Biochemist: The target is a Hymenobacter protein containing a polymerase nucleotidyl transferase domain, and the binder is a 90-residue minibinder.

Target sequence: MQQLPLSLDYVRQVVAEYFADKPVKKVQVFGSYARGEATAESDLDLLLEMEHPVGFAFFDYARNLEERLGLKVDVGTGVSEYIMRYIQRDLKTIYERAQRQAA

Starting binder: MKEKEEALETLPELKERLEELREEREQNGNDNYEEELAELAIELFTFYGFRIRRAGDPEGREAVRELLQEMAKYDPEYKEEIDEILERIR

Co-folded model of the target and the binder:
Amino acid sequence: MQQLPLSLDYVRQVVAEYFADKPVKKVQVFGSYARGEATAESDLDLLLEMEHPVGFAFFDYARNLEERLGLKVDVGTGVSEYIMRYIQRDLKTIYERAQRQAA
Amino acid sequence: MKEKEEALETLPELKERLEELREEREQNGNDNYEEELAELAIELFTFYGFRIRRAGDPEGREAVRELLQEMAKYDPEYKEEIDEILERIR
Repeated sequence: MQQLPLSLDYVRQVVAEYFADKPVKKVQVFGSYARGEATAESDLDLLLEMEHPVGFAFFDYARNLEERLGLKVDVGTGVSEYIMRYIQRDLKTIYERAQRQAA
Repeated sequence: MKEKEEALETLPELKERLEELREEREQNGNDNYEEELAELAIELFTFYGFRIRRAGDPEGREAVRELLQEMAKYDPEYKEEIDEILERIR
């Protein structure tokens, strides 16, 4: 059983390993973890940037991460660039797939 | 509509889009109904997390729950998926 609230360093490690083979380009935390206000009872709230839609399977990511992290995980996605501009300052990026150009 | 500069992710707009999706399917069919329904559910939950939960808005939280409950009743094929989302609305 991990100590709650989790550190973001630990969350980053688990998230990076889990999403490496998923159609997910970026993961950002929001909510109490992003604001530094998490308690032992806080959910981990994630905003995902998808490479393509996956339908209701999107919420399977939350369930699988809950098993790995030992706390409740909620996920979101689908904001436009316009909305992203409004929320960007409150988000913390914890995983981003590097875009490398072929040389 | 989703990329419109003034598109605010508000409950009235999400409800209107849901009604339009249902009417389109009833009148013309919609091969992408599941994906579009899932997109609306994801947008609703994202709106909850970003605006309702952060603001501590109990009326907004209840309205989000009521809309999800209605979605599950209207589309019982997706009830399990939607009920899982409902469990995350606190």

What is the site like?

Structural biologist: It combines aromatic target residues F56, F58 and F59, a strand around V75, and acidic D43, D45 and D74. The binder meets it mainly with its second and fourth helices. Every structure and outcome here is computed, not measured.

Biochemist: With the starting binder as the template, give me a call on K2R, F47L, G49N and R51V: keep, cut, or indifferent?

Structural biologist: Keep; predicted binding improves, so this becomes the template. None of the old residues has a steady contact. Now L47 meets target I83, V51 meets target I83 and Y86, and N49 lies against target D74 while hydrogen-bonding to the backbone of V75. R2 stays free. Added hydrophobic contact and the hydrogen bond probably help, though their shares are unknown.

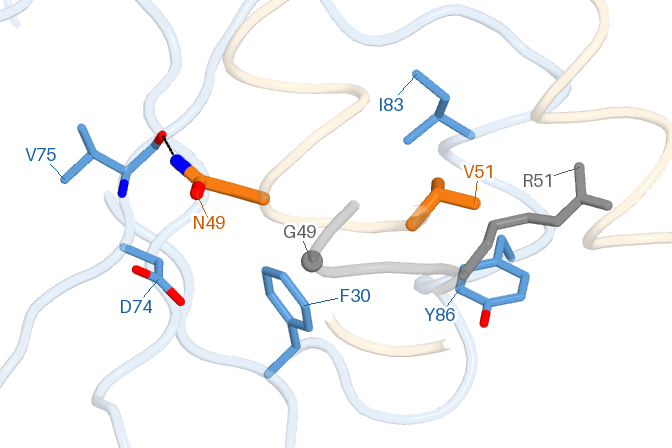
R51V and G49N near target D74, V75, I83 and Y86, with old side chains gray, new ones orange and target residues blue. These views use one predicted model apiece and draw its polar contacts as dashes; the text follows the consensus of the predictions, so the two can differ.

Biochemist: After E39K, A41V, R54F and A55G, how well does it bind?

Structural biologist: Less well, by prediction. F54 still touches target F30 but lacks arginine's salt bridge to D45. V41 adds target F56 to its F59 contact, while K39 and G55 lose faint contacts. Binder N49 also loses its hydrogen bond, so weakened polar anchoring may be responsible.

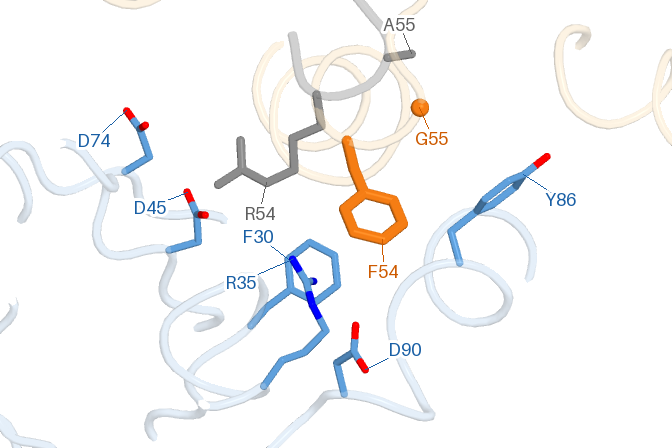
R54F and A55G near target F30, D45 and Y86.

Biochemist: What's the binding outcome of L37V, I42M, R53K and I85K?

Structural biologist: A large predicted reduction. V37 and K53 keep their partners, and M42 adds target T77. K85 loses target F56 and puts a charge beside F59, plausibly a poor match for an aromatic surface. Binder N49's hydrogen bond goes too.

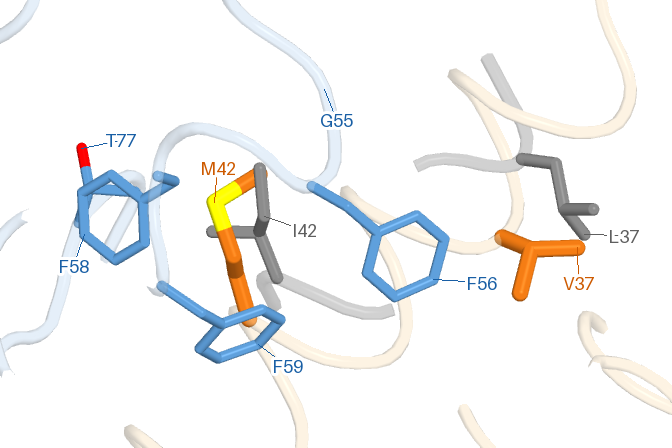
I42M and L37V near target F56, F58, F59 and T77.

Biochemist: Does binding survive L8F and E35Q intact?

Structural biologist: Yes, and it is predicted to improve, making this the template. Position 8 has no steady contact either way, and Q35 touches target P53 more lightly than glutamate does. Binder V51 gains target Y82, but the contacts don't clearly explain the improvement.

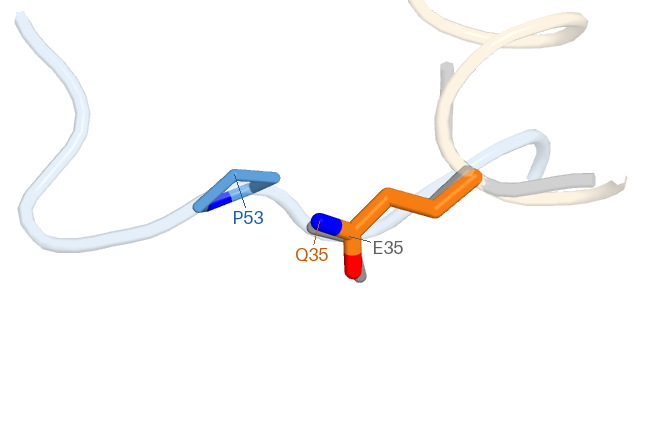
E35Q beside target P53.

Biochemist: Where does the design with E6D, A41F, F45Q and L47Y land relative to the template?

Structural biologist: Below it in predicted binding. D6 loses target Y82, and Y47 loses target I83. F41 reaches target F56 as well as F59, while Q45 stays against F59 with a polar amide replacing a ring. Poorer hydrophobic contact is a plausible cause.

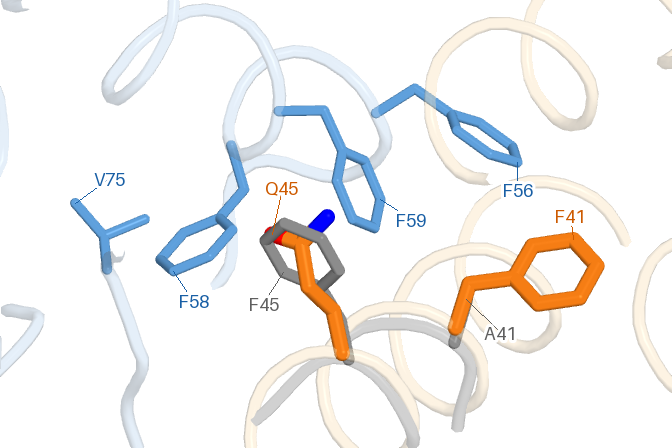
A41F and F45Q near target F56, F58 and F59.

Biochemist: What's your call on E6K and T46I?

Structural biologist: Cut; modelled binding worsens sharply. T46 rests on target G76 and hydrogen-bonds to the backbone of T77. Isoleucine has no hydroxyl for that bond and meets target V79 instead. That probably removes an anchor, although K6 also loses target Y82.

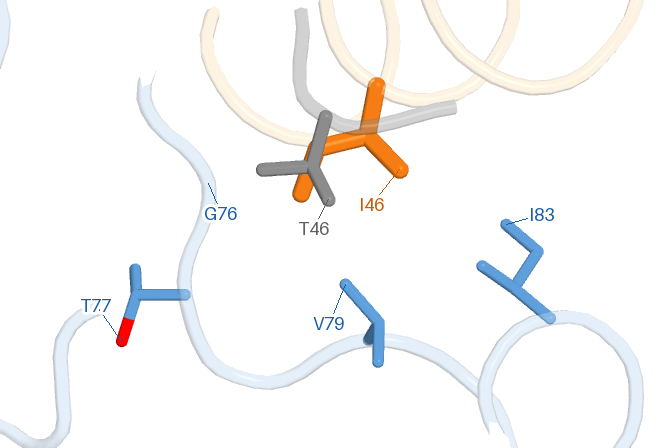
T46I near target G76, T77 and V79.

Biochemist: How well does it bind after F50A, Y78F, E84R and R88T?

Structural biologist: Much less well, the predictions say. F50 sits among target F30, L47, V75, G76, V79, I83 and I87; alanine retains only F30, presumably leaving that pocket empty. T88 loses the salt bridge to target E66, R84 trades a like-charge neighbour, target D60, for another, R63, and F78 keeps target F56.

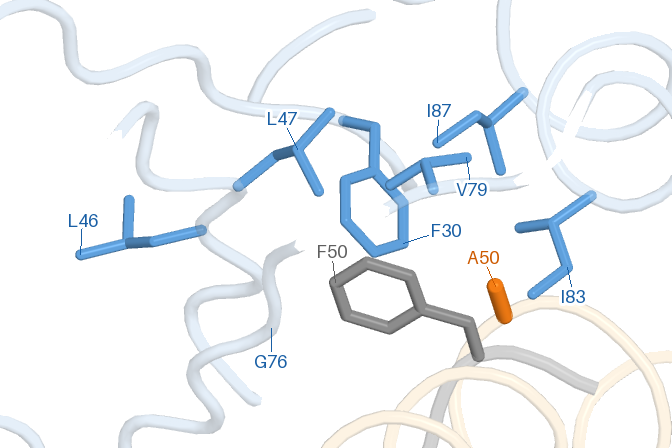
F50A near target F30, L47, V79, I83 and I87.

Biochemist: What comes of K4W and F50W?

Structural biologist: A large reduction in expected binding. W4 gains a backbone hydrogen bond with target Y86. W50 gains a hydrogen bond to target D45 but loses V75 and I83, and binder T46 loses its hold on target G76 and T77. The larger ring may not seat without disturbing its neighbours.

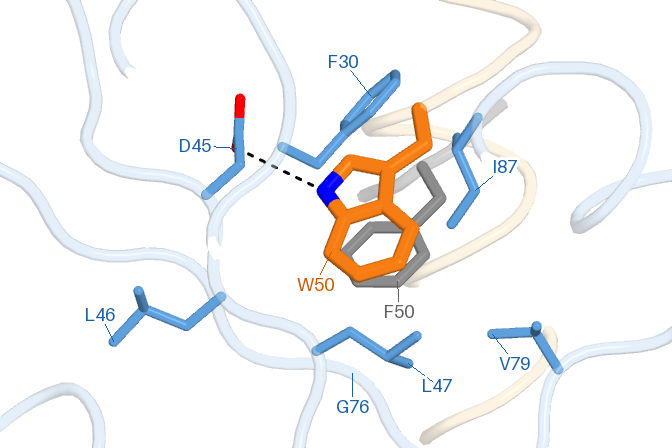
F50W near target F30, D45, L47 and I87.

Biochemist: Does binding survive F45M, R53K and R90Q?

Structural biologist: Yes, and the prediction improves, so all three enter the template. M45 keeps target F59, and K53 keeps the salt bridges to target D43 and D74. Q90 gives up arginine's bridges to target D43, E66 and D74, but also its like-charge proximity to K72. That relief, or methionine's flexibility, might contribute; neither is isolated.

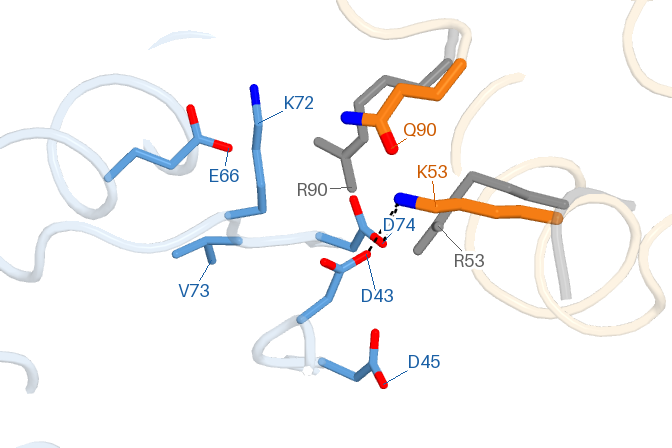
R53K and R90Q near target D43, E66, K72 and D74.

Biochemist: Where do E81I and I85T put it relative to the template?

Structural biologist: Below it, as modelled. I81 adds target F59 to its F56 contact, but T85 loses F56, as lysine does there. The smaller, more polar threonine probably covers this aromatic pair less well.

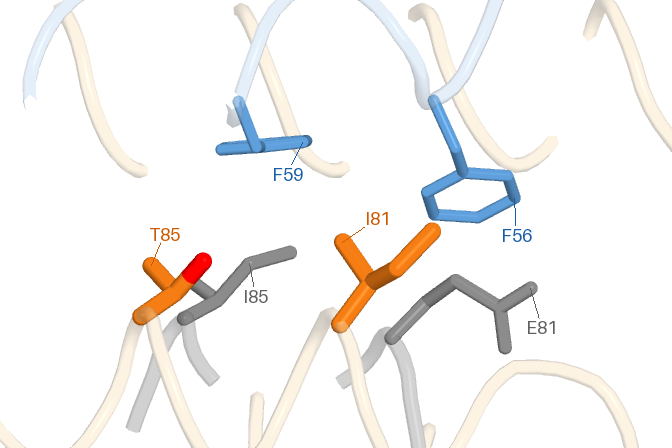
E81I and I85T beside target F56 and F59.

Biochemist: Keep, cut, or indifferent on E39K, A41M, F50L and E81D?

Structural biologist: Cut; predicted binding is far worse. L50 retains only target F30 and I83, and binder N49 loses its hydrogen bond. M41 adds target F56, D81 keeps it, and K39 loses a faint touch on target P53. Leucine seems unable to fill the pocket despite being hydrophobic.

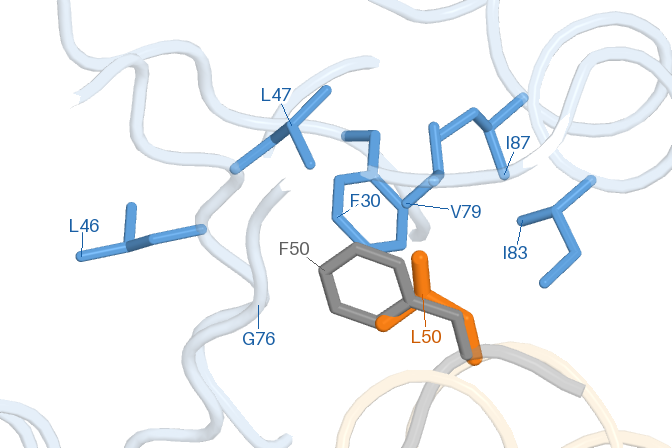
F50L near target F30, L47, V79, I83 and I87.

Biochemist: After R54K and R61K, how well does it bind?

Structural biologist: Probably about as well as before, so the template stays. K54 keeps the salt bridge to target D45, shedding both the F30 contact and the like-charge proximity to R35. Position 61 has no steady contact. Either positive side chain appears adequate at 54.

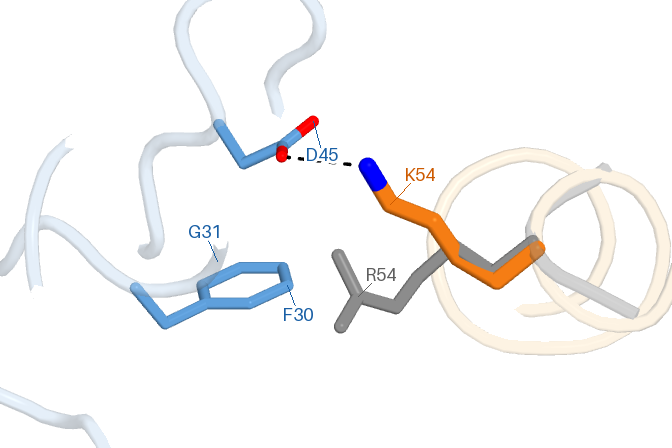
R54K near target F30 and D45.

Biochemist: What's the outcome of M1S, E13K, K15D and V51L?

Structural biologist: No meaningful predicted shift, and none is kept. The first three have no steady contacts before or after. L51 adds target Y82 to I83 and Y86, but binder L47 loses target I83 and binder F50 loses target I87, perhaps cancelling the gain.

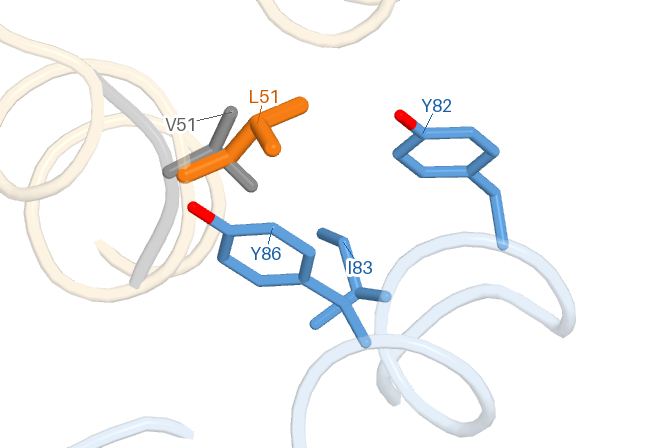
V51L beside target Y82, I83 and Y86.

Biochemist: Is binding intact after I42W, L47Y and I85W?

Structural biologist: No, it weakens greatly in the prediction. The binder shifts position, with W42 reaching beyond target F58 and F59 to V75 and T77. Y47 keeps target I83, W85 loses target F56, and binder T46 loses its hydrogen bond. The added bulk probably pushes the helices out of register.

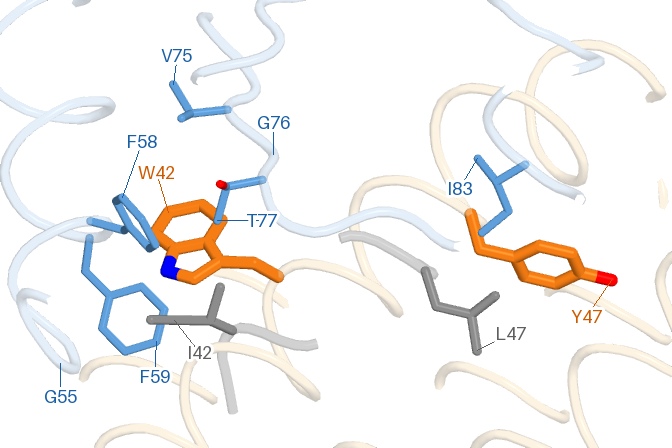
I42W and L47Y near target F58, F59, T77 and I83.

Biochemist: Where does the design with A7S, T10E and E34A land?

Structural biologist: On par in predicted binding, leaving the template unchanged. S7 gains a backbone hydrogen bond with target Y82, and E10 touches that ring and hydrogen-bonds to target S80. A34 only grazes target F56, where glutamate rests firmly. Gains and loss may offset, or all be minor.

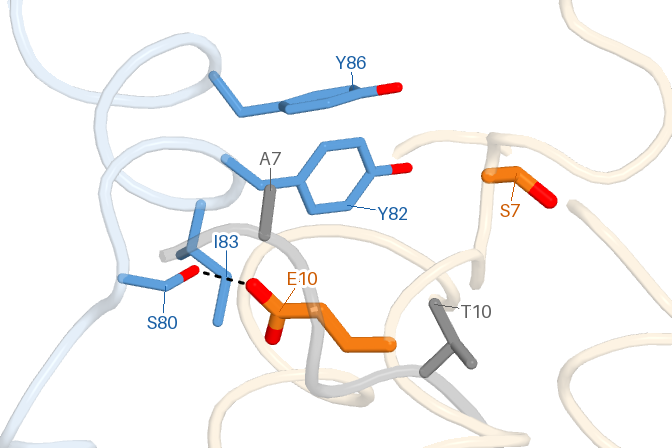
T10E and A7S near target S80 and Y82.

Biochemist: Your call on E39D and F50N?

Structural biologist: Cut; computed binding worsens. D39 loses its faint contact with target P53, and N50 keeps only target F30. Binder T46 and N49 both lose their hydrogen bonds. A small polar amide seems ill suited to that greasy pocket.

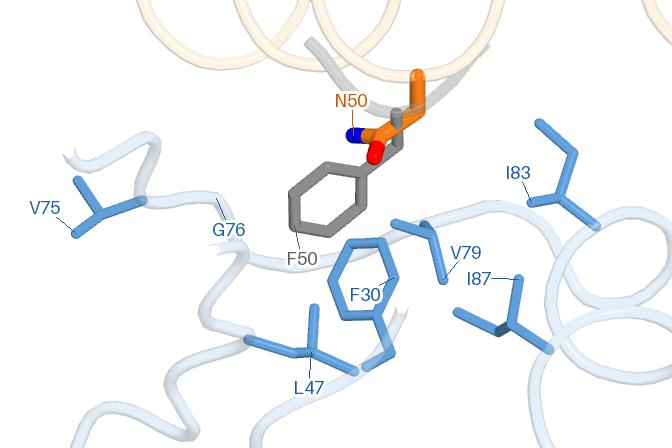
F50N near target F30, L47, V75 and I83.

Biochemist: How well does it bind after I42F and F50I?

Structural biologist: Far less well, by prediction. I50 touches only target F30, Y86 and I87. The binder moves, F42 leaves target F59 for part of the pocket F50 vacates, and binder R54 loses its bridge to target D45. Moving the ring to position 42 apparently cannot replace the original fit.

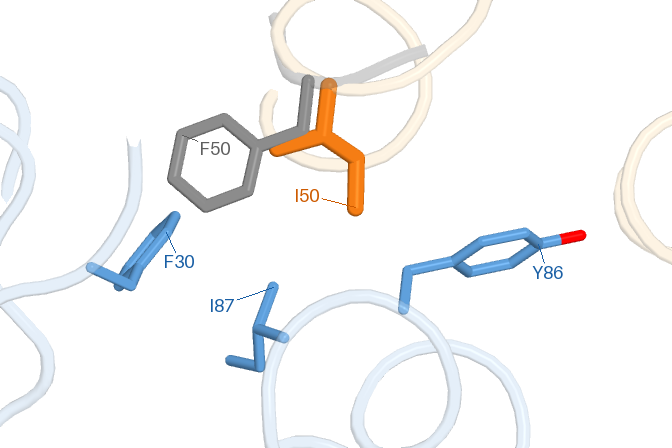
F50I near target F30, Y86 and I87, with the old binder laid onto the new pose.

Biochemist: What results from A7S, T10E and A55L?

Structural biologist: No meaningful shift is predicted, so the template stands. E10 again hydrogen-bonds to target S80, and L55 gains target Y86, while S7 lacks alanine's faint touch on target Y82. These peripheral contacts seem to add little.

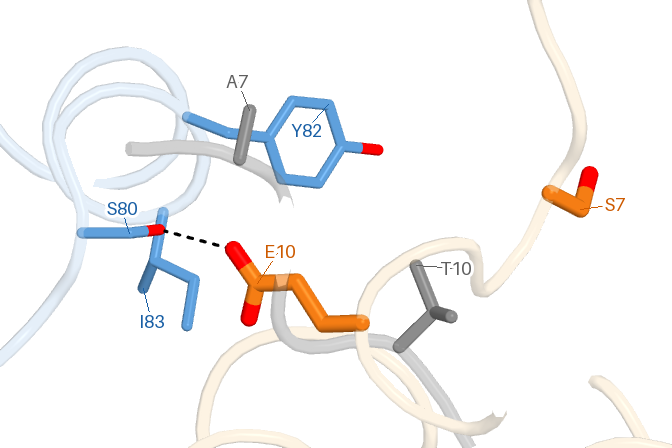
T10E and A7S near target S80, Y82 and I83.

Biochemist: Does binding survive T10E, G56E and Y78F?

Structural biologist: Yes, intact but no better in the prediction, so none is carried forward. E10 gains target S80 and Y82, and E56, like the glycine, has no steady contact. F78 keeps target F56, suggesting that the tyrosine hydroxyl is dispensable.

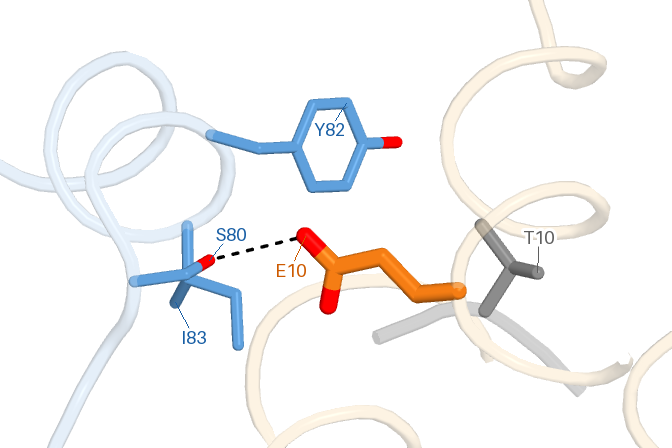
T10E near target S80, Y82 and I83.

Biochemist: Which design comes out best overall?

Structural biologist: The one carrying K2R, L8F, E35Q, F45M, F47L, G49N, R51V, R53K and R90Q. Its predicted binding is far better than the starting binder's, and its interface is modelled with confidence.

Final binder: MREKEEAFETLPELKERLEELREEREQNGNDNYEQELAELAIELMTLYNFVIKRAGDPEGREAVRELLQEMAKYDPEYKEEIDEILERIQ

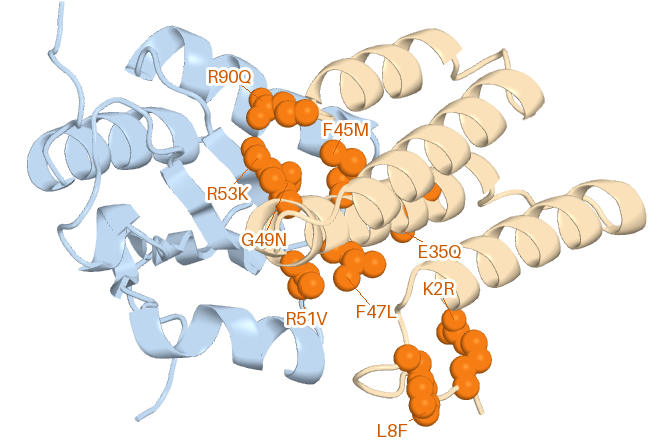
The final complex, with the target pale blue, the binder pale orange and side chains that differ from the start as orange spheres.

Biochemist: So what does this target want from a binder?

Structural biologist: The predictions favor phenylalanine at binder position 50, in the pocket lined by target F30, L47, V75, V79, I83 and I87. Around it they favor T46 and N49 for hydrogen bonds to the target backbone, L47 and valine or leucine at 51 against target I83, and positive side chains at 53 and 54 facing target D43, D45 and D74. Target F56, F58 and F59 suit moderate hydrophobic side chains, such as binder I42, M45 and I85.

They disfavor replacing F50 or T46, enlarging A41 or I42, removing the charge at 54, and putting polar or bulky residues at 85. Those substitutions all come with others, so each warning is an inference. Extra contacts from binder positions 7, 10 and 55 bring no clear predicted gain.